Interviewer: The target is a ricin B lectin domain-containing protein from Rhizopus: MSSIPPGTFFIVSKLNGRVLNVKGSSIENAAPIVVWSKKPSDNQNQLWVYRSGYFVNVNSEKVLDVKGNKIEKNAHIIQYDAKQTDESNLNQSWTFDANGYIYTHSNPDLVLDIKGAQDKDGAEVILYEKKQGTVAANQQWQLVPA

The starting antibody Fv, with heavy (HC) and light (LC) chains each numbered sequentially, is: VH: EVQLVESGGGLVKPGGSLKLSCTASGFTFSDYKMSWVRQTPEKRLEWVAFITALFGKTYYPDTVKGRFTISRDNAENTLYLQMSSLKSEDTAIYYCARETDGAYDYWGLGTTLTVSS VL: DIQMTQSPSSLSASLGGRVTITCKASQDVHGALAWYQHKPGKGPRLLIHYGSRLAPGIPSRFSGSGSGRDYSFSISNLEPEDVATYYCLQSSSGYSFGAGTKLELK

Co-folded model of the target and the binder:
């Protein structure tokens, strides 16, 4: 419970230090989530707060969302307007665990993953099967206060 | 019971300024995104300003950007719309609206602005 | 900016009947589509959000469907209180309303 900062934070990949980033600083629904090098300024699209199970983007005030409400392997990650807390928001309700994985409350076996462990700005973020050991770095995150 | 009560409408000459207020009750005002939406004499509905709950971010369509400013006072449960450089096209009924789940779930009764020479 | 094309502009229908109103967006709105009822002297009333979900307290004779750019709204078993103007709203990129559909009873 103590692993999520109470204020604004970056979501930093243990693979390479890139952070979860709303592509193009978009404020629109369905804008893709990618990883990007941490920006020293003009970085609100890389900043998040955790509230009531949502990761809320500081730039758009939209939330981390599994596209199409399909919690399955290779699902794309986007931002979208928060839904009311009920059964319909399962694709927007997240856990960060002690081992650094981020997954929806409803399916802890599918975690946020840098697709293909690509070491570049703009690499896609997806849901993927949880990995263990040294190969899991592209699925492990650190929440670092801003 | 959720209530939104707009005030401050009136008759203004082109180029003038006016500030609208909306008093909220029956809910935790600071938890909600809020908008101003207007209905033109042609009965079209147009969004004119939006303010977020957590970070107070403001957004405007190009038609009013630079002329209208939305703000909120969470201690007084009040939403504002400061309008300047008013044009005849700004004549409308102005509604205060609460946003939930990407839609406006509660609206006031509106306050009328008339911009006429 | 997303333009919403709402059809038809007016309808006349009989009590107990069914009507359908459509909205087409100029681009994908990703399900962020709502339907409103507006009567003179009152604020608009939310009926449907997310394309198909009934708002609290709205009877099931109101319904919505659609995806992408194309959305439909229907009222079945028409009642006298359904006389109103109806609007769609997209909230995917900014906020844009359809031009409205005025419903009258024969």
């Amino acid at each position: 419970m103590s692993s999520i900062p109470p204020g604004t934070f970056f979501i930093v990949s243990k693979l390479n230090g890139r952070v979860l980033n709303v592509k193009g600083s978009s404020i629109e629904n369905a804008a893709p989530i990618v990883v990007w090098s941490k920006k020293p300024s003009d970085n609100q699209n890389q900043l998040w707060v955790y509230r009531s199970g949502y990761f809320v983007n500081v730039n758009s005030e939209k939330v981390l969302d599994v596209k199409g409400n399909k919690i399955e392997k290779n699902a794309h990650i986007i931002q979208y307007d928060a839904k009311q807390t009920d059964e319909s928001n399962l694709n927007q309700s997240w856990t960060f665990d002690a081992n650094g994985y981020i997954y929806t409350h409803s399916n802890p076996d599918l975690v946020l993953d840098i697709k293909g462990a690509q070491d570049k700005d703009g690499a896609e973020v997806i849901l993927y099967e949880k990995k263990q050991g040294t190969v899991a770095a592209n699925q492990q995150w650190q929440l670092v206060p801003a | 019971e959720v209530q939104l009560v707009e005030s401050g409408g009136g008759l203004v000459k082109p180029g003038g300024s006016l500030k609208l207020s909306c008093t909220a009750s029956g809910f935790t005002f600071s938890d909600y995104k809020m908008s101003w939406v207007r209905q033109t004499p042609e009965k079209r509905l147009e969004w004119v300003a939006f303010i977020t709950a957590l970070f107070g971010k403001t957004y405007y369509p190009d038609t009013v950007k630079g002329r209208f400013t939305i703000s909120r006072d969470n201690a007084e449960n009040t939403l504002y719309l400061q309008m300047s450089s008013l044009k005849s096209e700004d004549t409308a009924i102005y509604y205060c609206a609460r946003e939930t789940d990407g839609a406006y779930d509660y609206w006031g009764l509106g306050t009328t602005l008339t911009v006429s020479s | 900016d997303i333009q919403m094309t709402q059809s038809p502009s007016s309808l006349s229908a009989s009590l107990g009947g069914r009507v359908t109103i459509t909205c087409k967006a100029s681009q994908d709105v990703h399900g962020a589509l709502a339907w409103y009822q507006h009567k003179p002297g009152k604020g608009p009333r939310l009926l449907i959000h997310y394309g198909s979900r009934l708002a609290p307290g709205i009877p099931s004779r109101f319904s919505g469907s659609g995806s992408g750019r194309d959305y439909s709204f229907s009222i079945s078993n028409l009642e006298p209180e359904d006389v109103a103007t109806y609007y769609c709203l997209q909230s995917s990129s900014g906020y844009s309303f359809g031009a409205g559909t005025k419903l009258e009873l024969k």

Designer: All structures and outcomes here are computer predictions, with nothing measured in a lab.

Interviewer: Take HC T52Y and D101L, where T52 hydrogen-bonds to target E61 and D101 to the target Q84 backbone. Is predicted binding stronger or weaker?

Designer: Far weaker, the prediction says, with no reliable pose. Leucine's side chain cannot hydrogen-bond, and tyrosine may be too large beside E61.

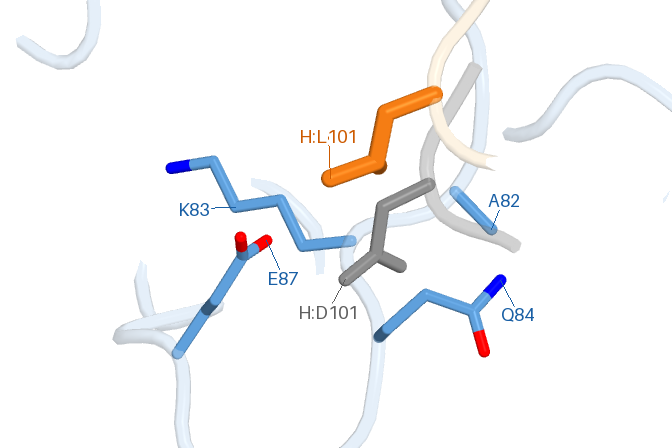
HC D101L near target Q84, with old side chains gray, new ones orange and target residues blue. Dashes in these pictures mark polar contacts in a single prediction; the description keeps to bonds found in a majority of the models.

Interviewer: Should I prioritize HC L54Y, F55H and K57F with LC S93W? L54 and F55 pack against target E61, K57 bonds to target Q44, and S93 to target E28.

Designer: No, predicted binding falls steeply, and the placement is uncertain. Aromatic rings replacing polar contacts could be responsible.

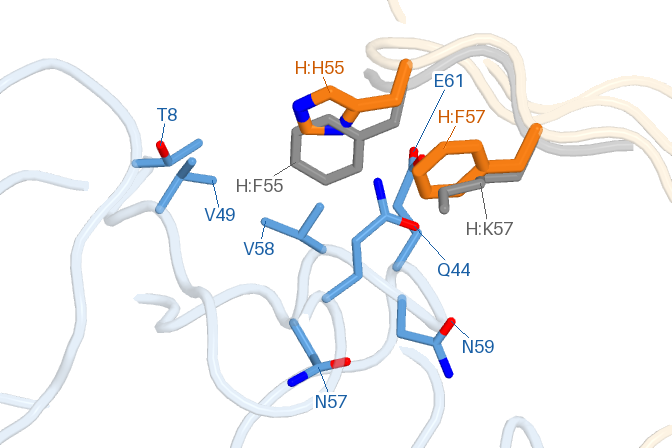
HC F55H and K57F overlaid on the template pose, near target Q44, V58 and E61.

Interviewer: Evaluate HC A53G, L54M and K57Y with LC S92Q. The A53 and L54 backbones bond to target E61, K57 to target Q44, and the S92 backbone to target N29.

Designer: A much worse predicted binder, without a convincing pose. Glycine might loosen the loop holding E61.

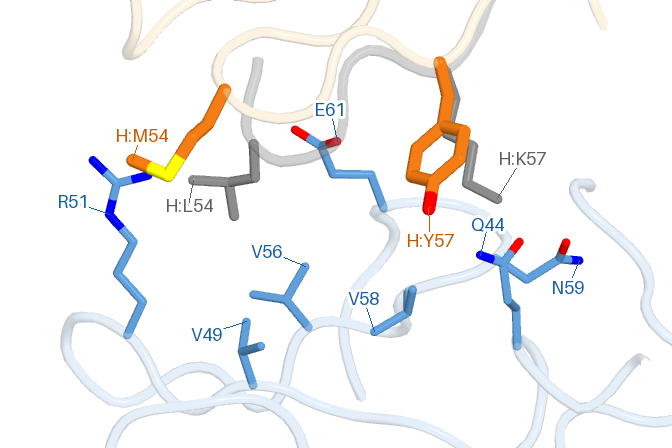
HC K57Y and L54M overlaid on the template pose, near target Q44, R51 and E61.

Interviewer: Would HC A53N, F55Y and D101N with LC S92H have weaker or stronger predicted binding? The old residues meet target E61, V49, Q84 and N29, respectively.

Designer: Roughly equal in the model, so the template stays. N101 keeps the Q84 bond and H92 adds one to target Y80, but Y55 leaves V49 and N53 only grazes E61. These may cancel.

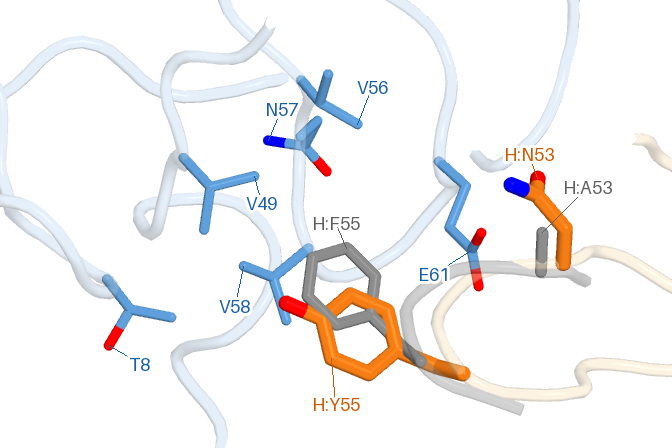
HC F55Y and A53N near target V49, V58 and E61.

Interviewer: Pick a word for the modelled binding of HC F55Y and E99F with LC S92N: stronger or weaker? F55 covers target V49, E99 lies near target D81, and S92 bonds to target N29.

Designer: Neither; the predictions are about equal. F99 removes a like-charge pairing but hardly reaches D81, while the V49 contact and N29 bond disappear, perhaps offsetting any relief.

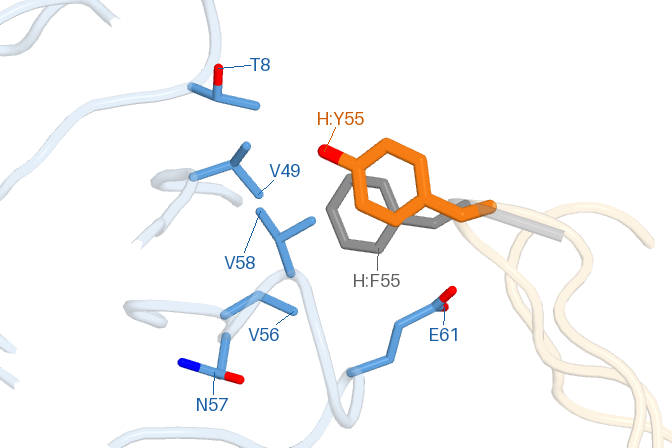
HC F55Y near target V49, V58 and E61.

Interviewer: Is HC F55V with K57Y worth making? F55 rests on target V49, V58 and E61, and K57 bonds to target Q44.

Designer: No, expected binding drops sharply, with no dependable pose. Valine may be too short to cover that patch, and tyrosine lacks lysine's flexible, charged tip.

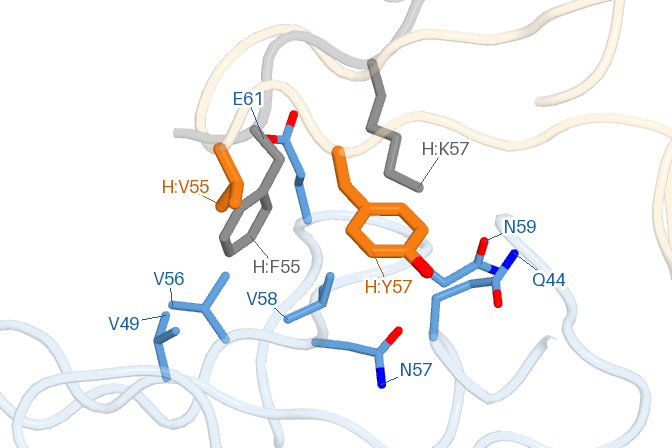
HC F55V and K57Y near target Q44, V49 and V58.

Interviewer: How do you rate HC F55Y, D101N and G102S with LC S92N? G102 skims target D81, while F55, D101 and S92 meet target V49, Q84 and N29.

Designer: A better predicted binder, and the new template. S102 hydrogen-bonds to D81, and N101 keeps Q84 while adding target D86. HC K33 forms a salt bridge with D81, and LC H49 bonds to target E87. Neutral polar groups plausibly suit this acidic loop, though no mutation is isolated.

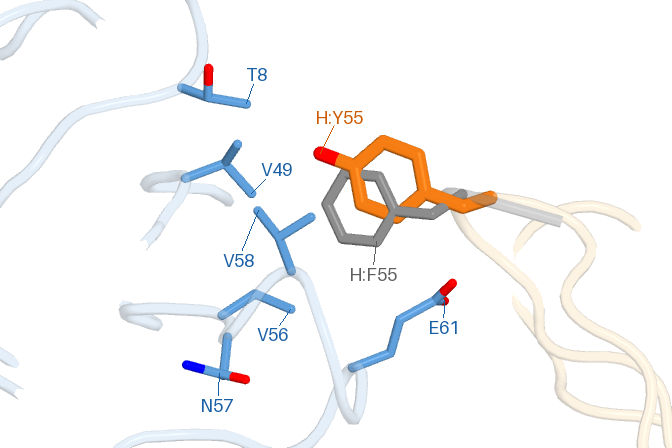
HC F55Y beside target V49, V58 and E61.

Interviewer: Would HC K57R with LC R53D weaken or strengthen that template's predicted binding? K57 bonds to target Q44, and R53 now forms a salt bridge with target E87.

Designer: Weaken it, the model suggests. R57 shifts to the target V58 backbone, D53 has no lasting contact, and neighboring bonds to the acidic loop vanish. Charge repulsion from E87 may contribute.

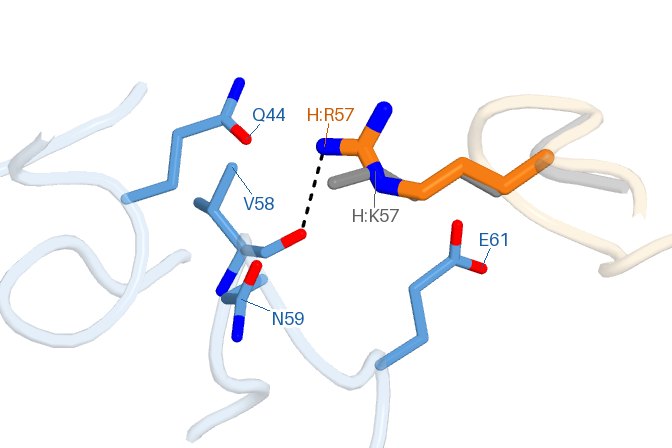
HC K57R near target Q44 and V58.

Interviewer: Is computed binding stronger or weaker with HC E99F and T100A? E99 sits near target D81, and T100 against target Q84.

Designer: Stronger by prediction, and both enter the template. F99 packs against D81, A100 mostly releases Q84, and HC D31 engages target R51 and Q84. Removing repulsion may help, but the earlier E99F variant was level, so context seems to matter.

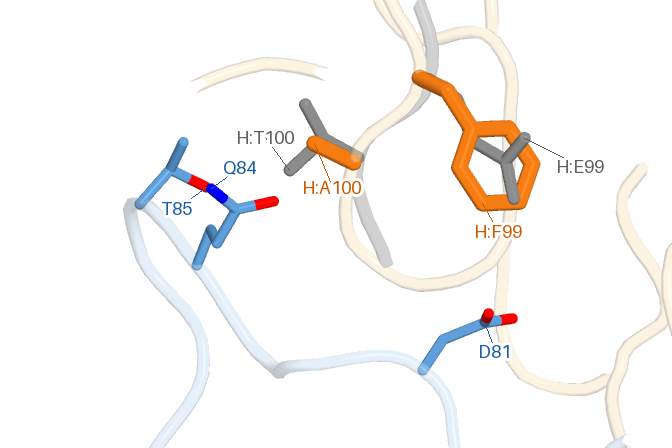
HC E99F and T100A near target D81 and Q84.

Interviewer: Should I prioritize HC T52I, L54P, Y59Q and F99L? T52 and L54 bond to target E61, Y59 touches target I27, and F99 target D81.

Designer: No, modelled binding falls heavily, and no trustworthy pose emerges. Isoleucine lacks the hydroxyl and proline the backbone NH that could donate to E61.

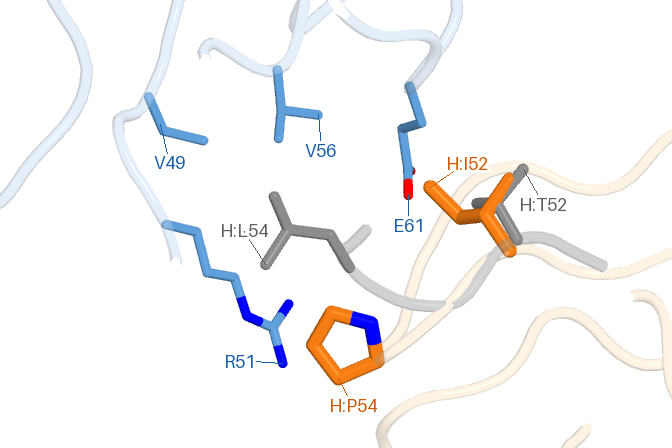
HC L54P and T52I overlaid on the template pose, near target R51 and E61.

Interviewer: Evaluate HC Y59T and S102V with LC R53T and N92D. The old residues pack on target I27, bond to D81, pair with E87 and brush N29, respectively.

Designer: A far worse predicted binder. D92 gains a backbone bond to N29 and V102 meets target Y80, but the S102 bond, the R53 salt bridge and most I27 packing go, probably outweighing that.

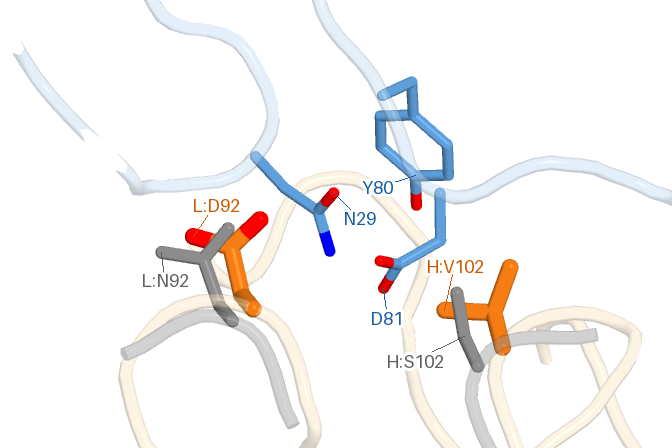
HC S102V and LC N92D near target N29, Y80 and D81.

Interviewer: Would HC A53L, Y55G and Y59L make predicted binding weaker or stronger? A53 grazes target E61, Y55 covers target V58 and E61, and Y59 target I27.

Designer: Much weaker by prediction, with the placement unresolved. Losing both rings may strip away needed packing.

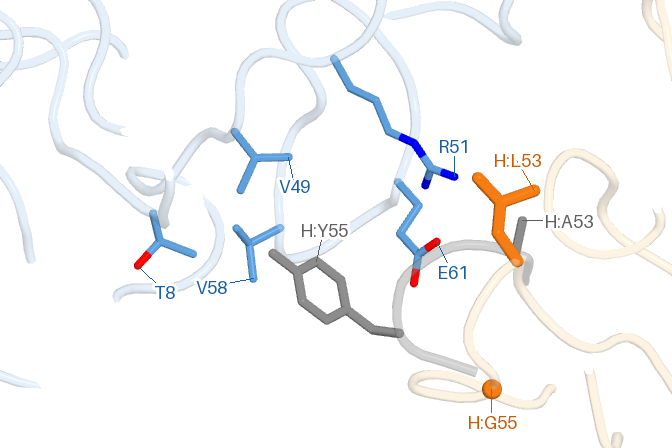
HC Y55G and A53L overlaid on the template pose, near target V58 and E61.

Interviewer: Is expected binding stronger or weaker for HC Y59A and N101R with LC Y50W and R53S? Y59 touches target I27, N101 bonds to target Q84 and T85, and Y50 and R53 contact target E87.

Designer: Weaker, as modelled. R101 pairs with E87 and W50 shifts to target K83, but A59 and S53 disengage. The new salt bridge apparently cannot replace the lost contacts.

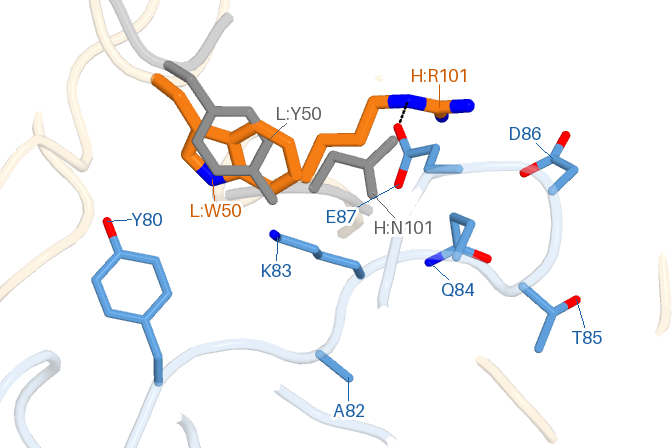
HC N101R and LC Y50W near target K83, Q84 and E87.

Interviewer: Should I make HC L54K and G56R with LC Y50N? L54 packs against target R51, G56 skims target E61, and Y50 rests on target E87.

Designer: No, predicted binding falls a long way. K54 keeps its backbone bond to E61 but leaves R51, possibly repelled. R56 finds no stable partner, and N50 loses E87.

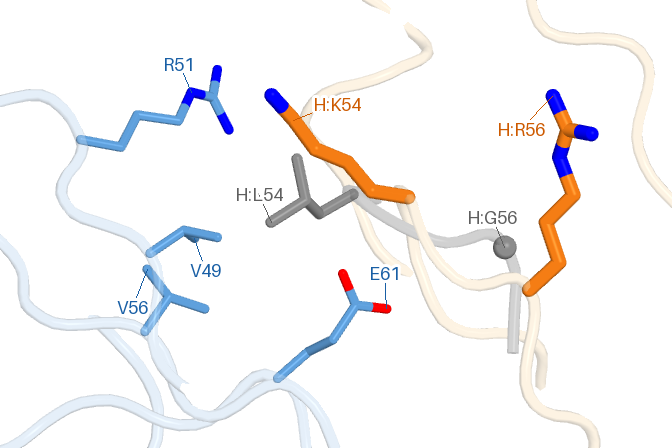
HC L54K and G56R near target R51 and E61.

Interviewer: Evaluate HC D31S and Y55F with LC N92S. D31 pairs with target R51 and bonds to Q84, Y55 covers target V58 and E61, and N92 brushes target N29.

Designer: A better predicted binder, which becomes the template. S31 gives up the salt bridge but keeps its backbone bond to Q84. The reversions recover V49 packing and the N29 backbone bond, and HC A53 bonds to E61 again. A closer fit may explain the gain.

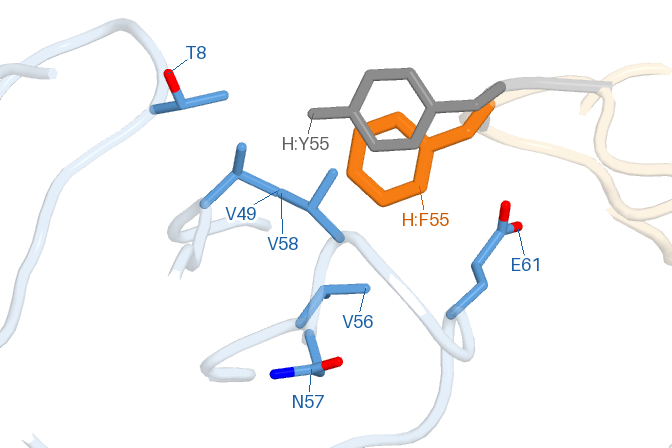
HC Y55F near target V49, V58 and E61.

Interviewer: Would HC A53R and K57S with LC Y50Q give weaker or stronger predicted binding? A53 bonds to target E61, K57 reaches target Q44 and N59, and Y50 touches target E87.

Designer: Weaker, the model suggests. R53 keeps the backbone bond, but S57 seems too short for Q44, Q50 leaves E87, and HC S31 and Y32 lose target Q84.

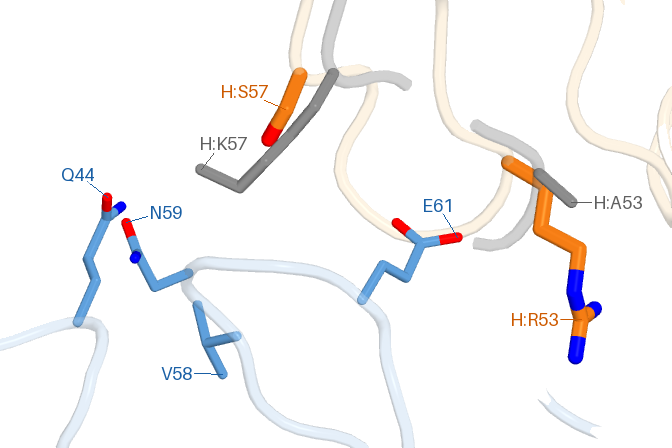
HC K57S and A53R near target Q44, N59 and E61.

Interviewer: Which design comes out best?

Designer: The one carrying HC D31S, E99F, T100A, D101N and G102S, predicted to bind far better than the start: VH: EVQLVESGGGLVKPGGSLKLSCTASGFTFSSYKMSWVRQTPEKRLEWVAFITALFGKTYYPDTVKGRFTISRDNAENTLYLQMSSLKSEDTAIYYCARFANSAYDYWGLGTTLTVSS VL: DIQMTQSPSSLSASLGGRVTITCKASQDVHGALAWYQHKPGKGPRLLIHYGSRLAPGIPSRFSGSGSGRDYSFSISNLEPEDVATYYCLQSSSGYSFGAGTKLELK

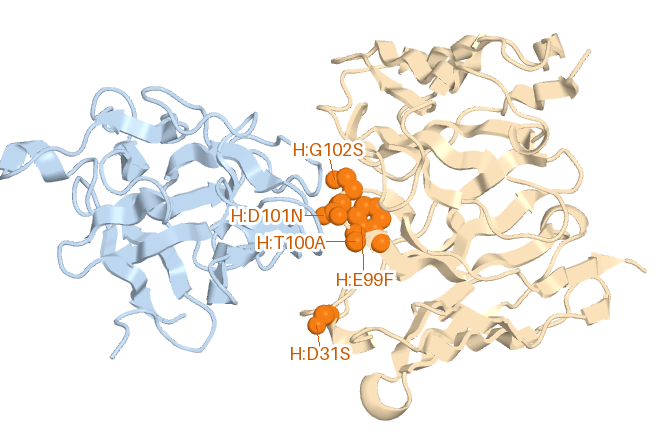
The final complex, with target pale blue, binder pale orange and side chains differing from the start as orange spheres.

Interviewer: What does this target want from a binder?

Designer: The predictions favor holding target E61 with the HC T52 hydroxyl and the backbone of HC 53 to 55. Nearby, they favor leucine at HC 54, phenylalanine at 55 over the target's valines, lysine at 57 for target Q44, and tyrosine at 59 for target I27.

Along the target's acidic stretch from D81 to E87, they favor uncharged HC F99, N101 and S102, with LC H49, Y50 and R53 around E87. Small serines at LC 92 and 93 suit target N29 and E28.

They disfavor crowding HC 52, stripping the rings at HC 55, HC 59 or LC 50, and replacing HC K57 or LC R53. Because mutations always come in groups, each preference remains an inference.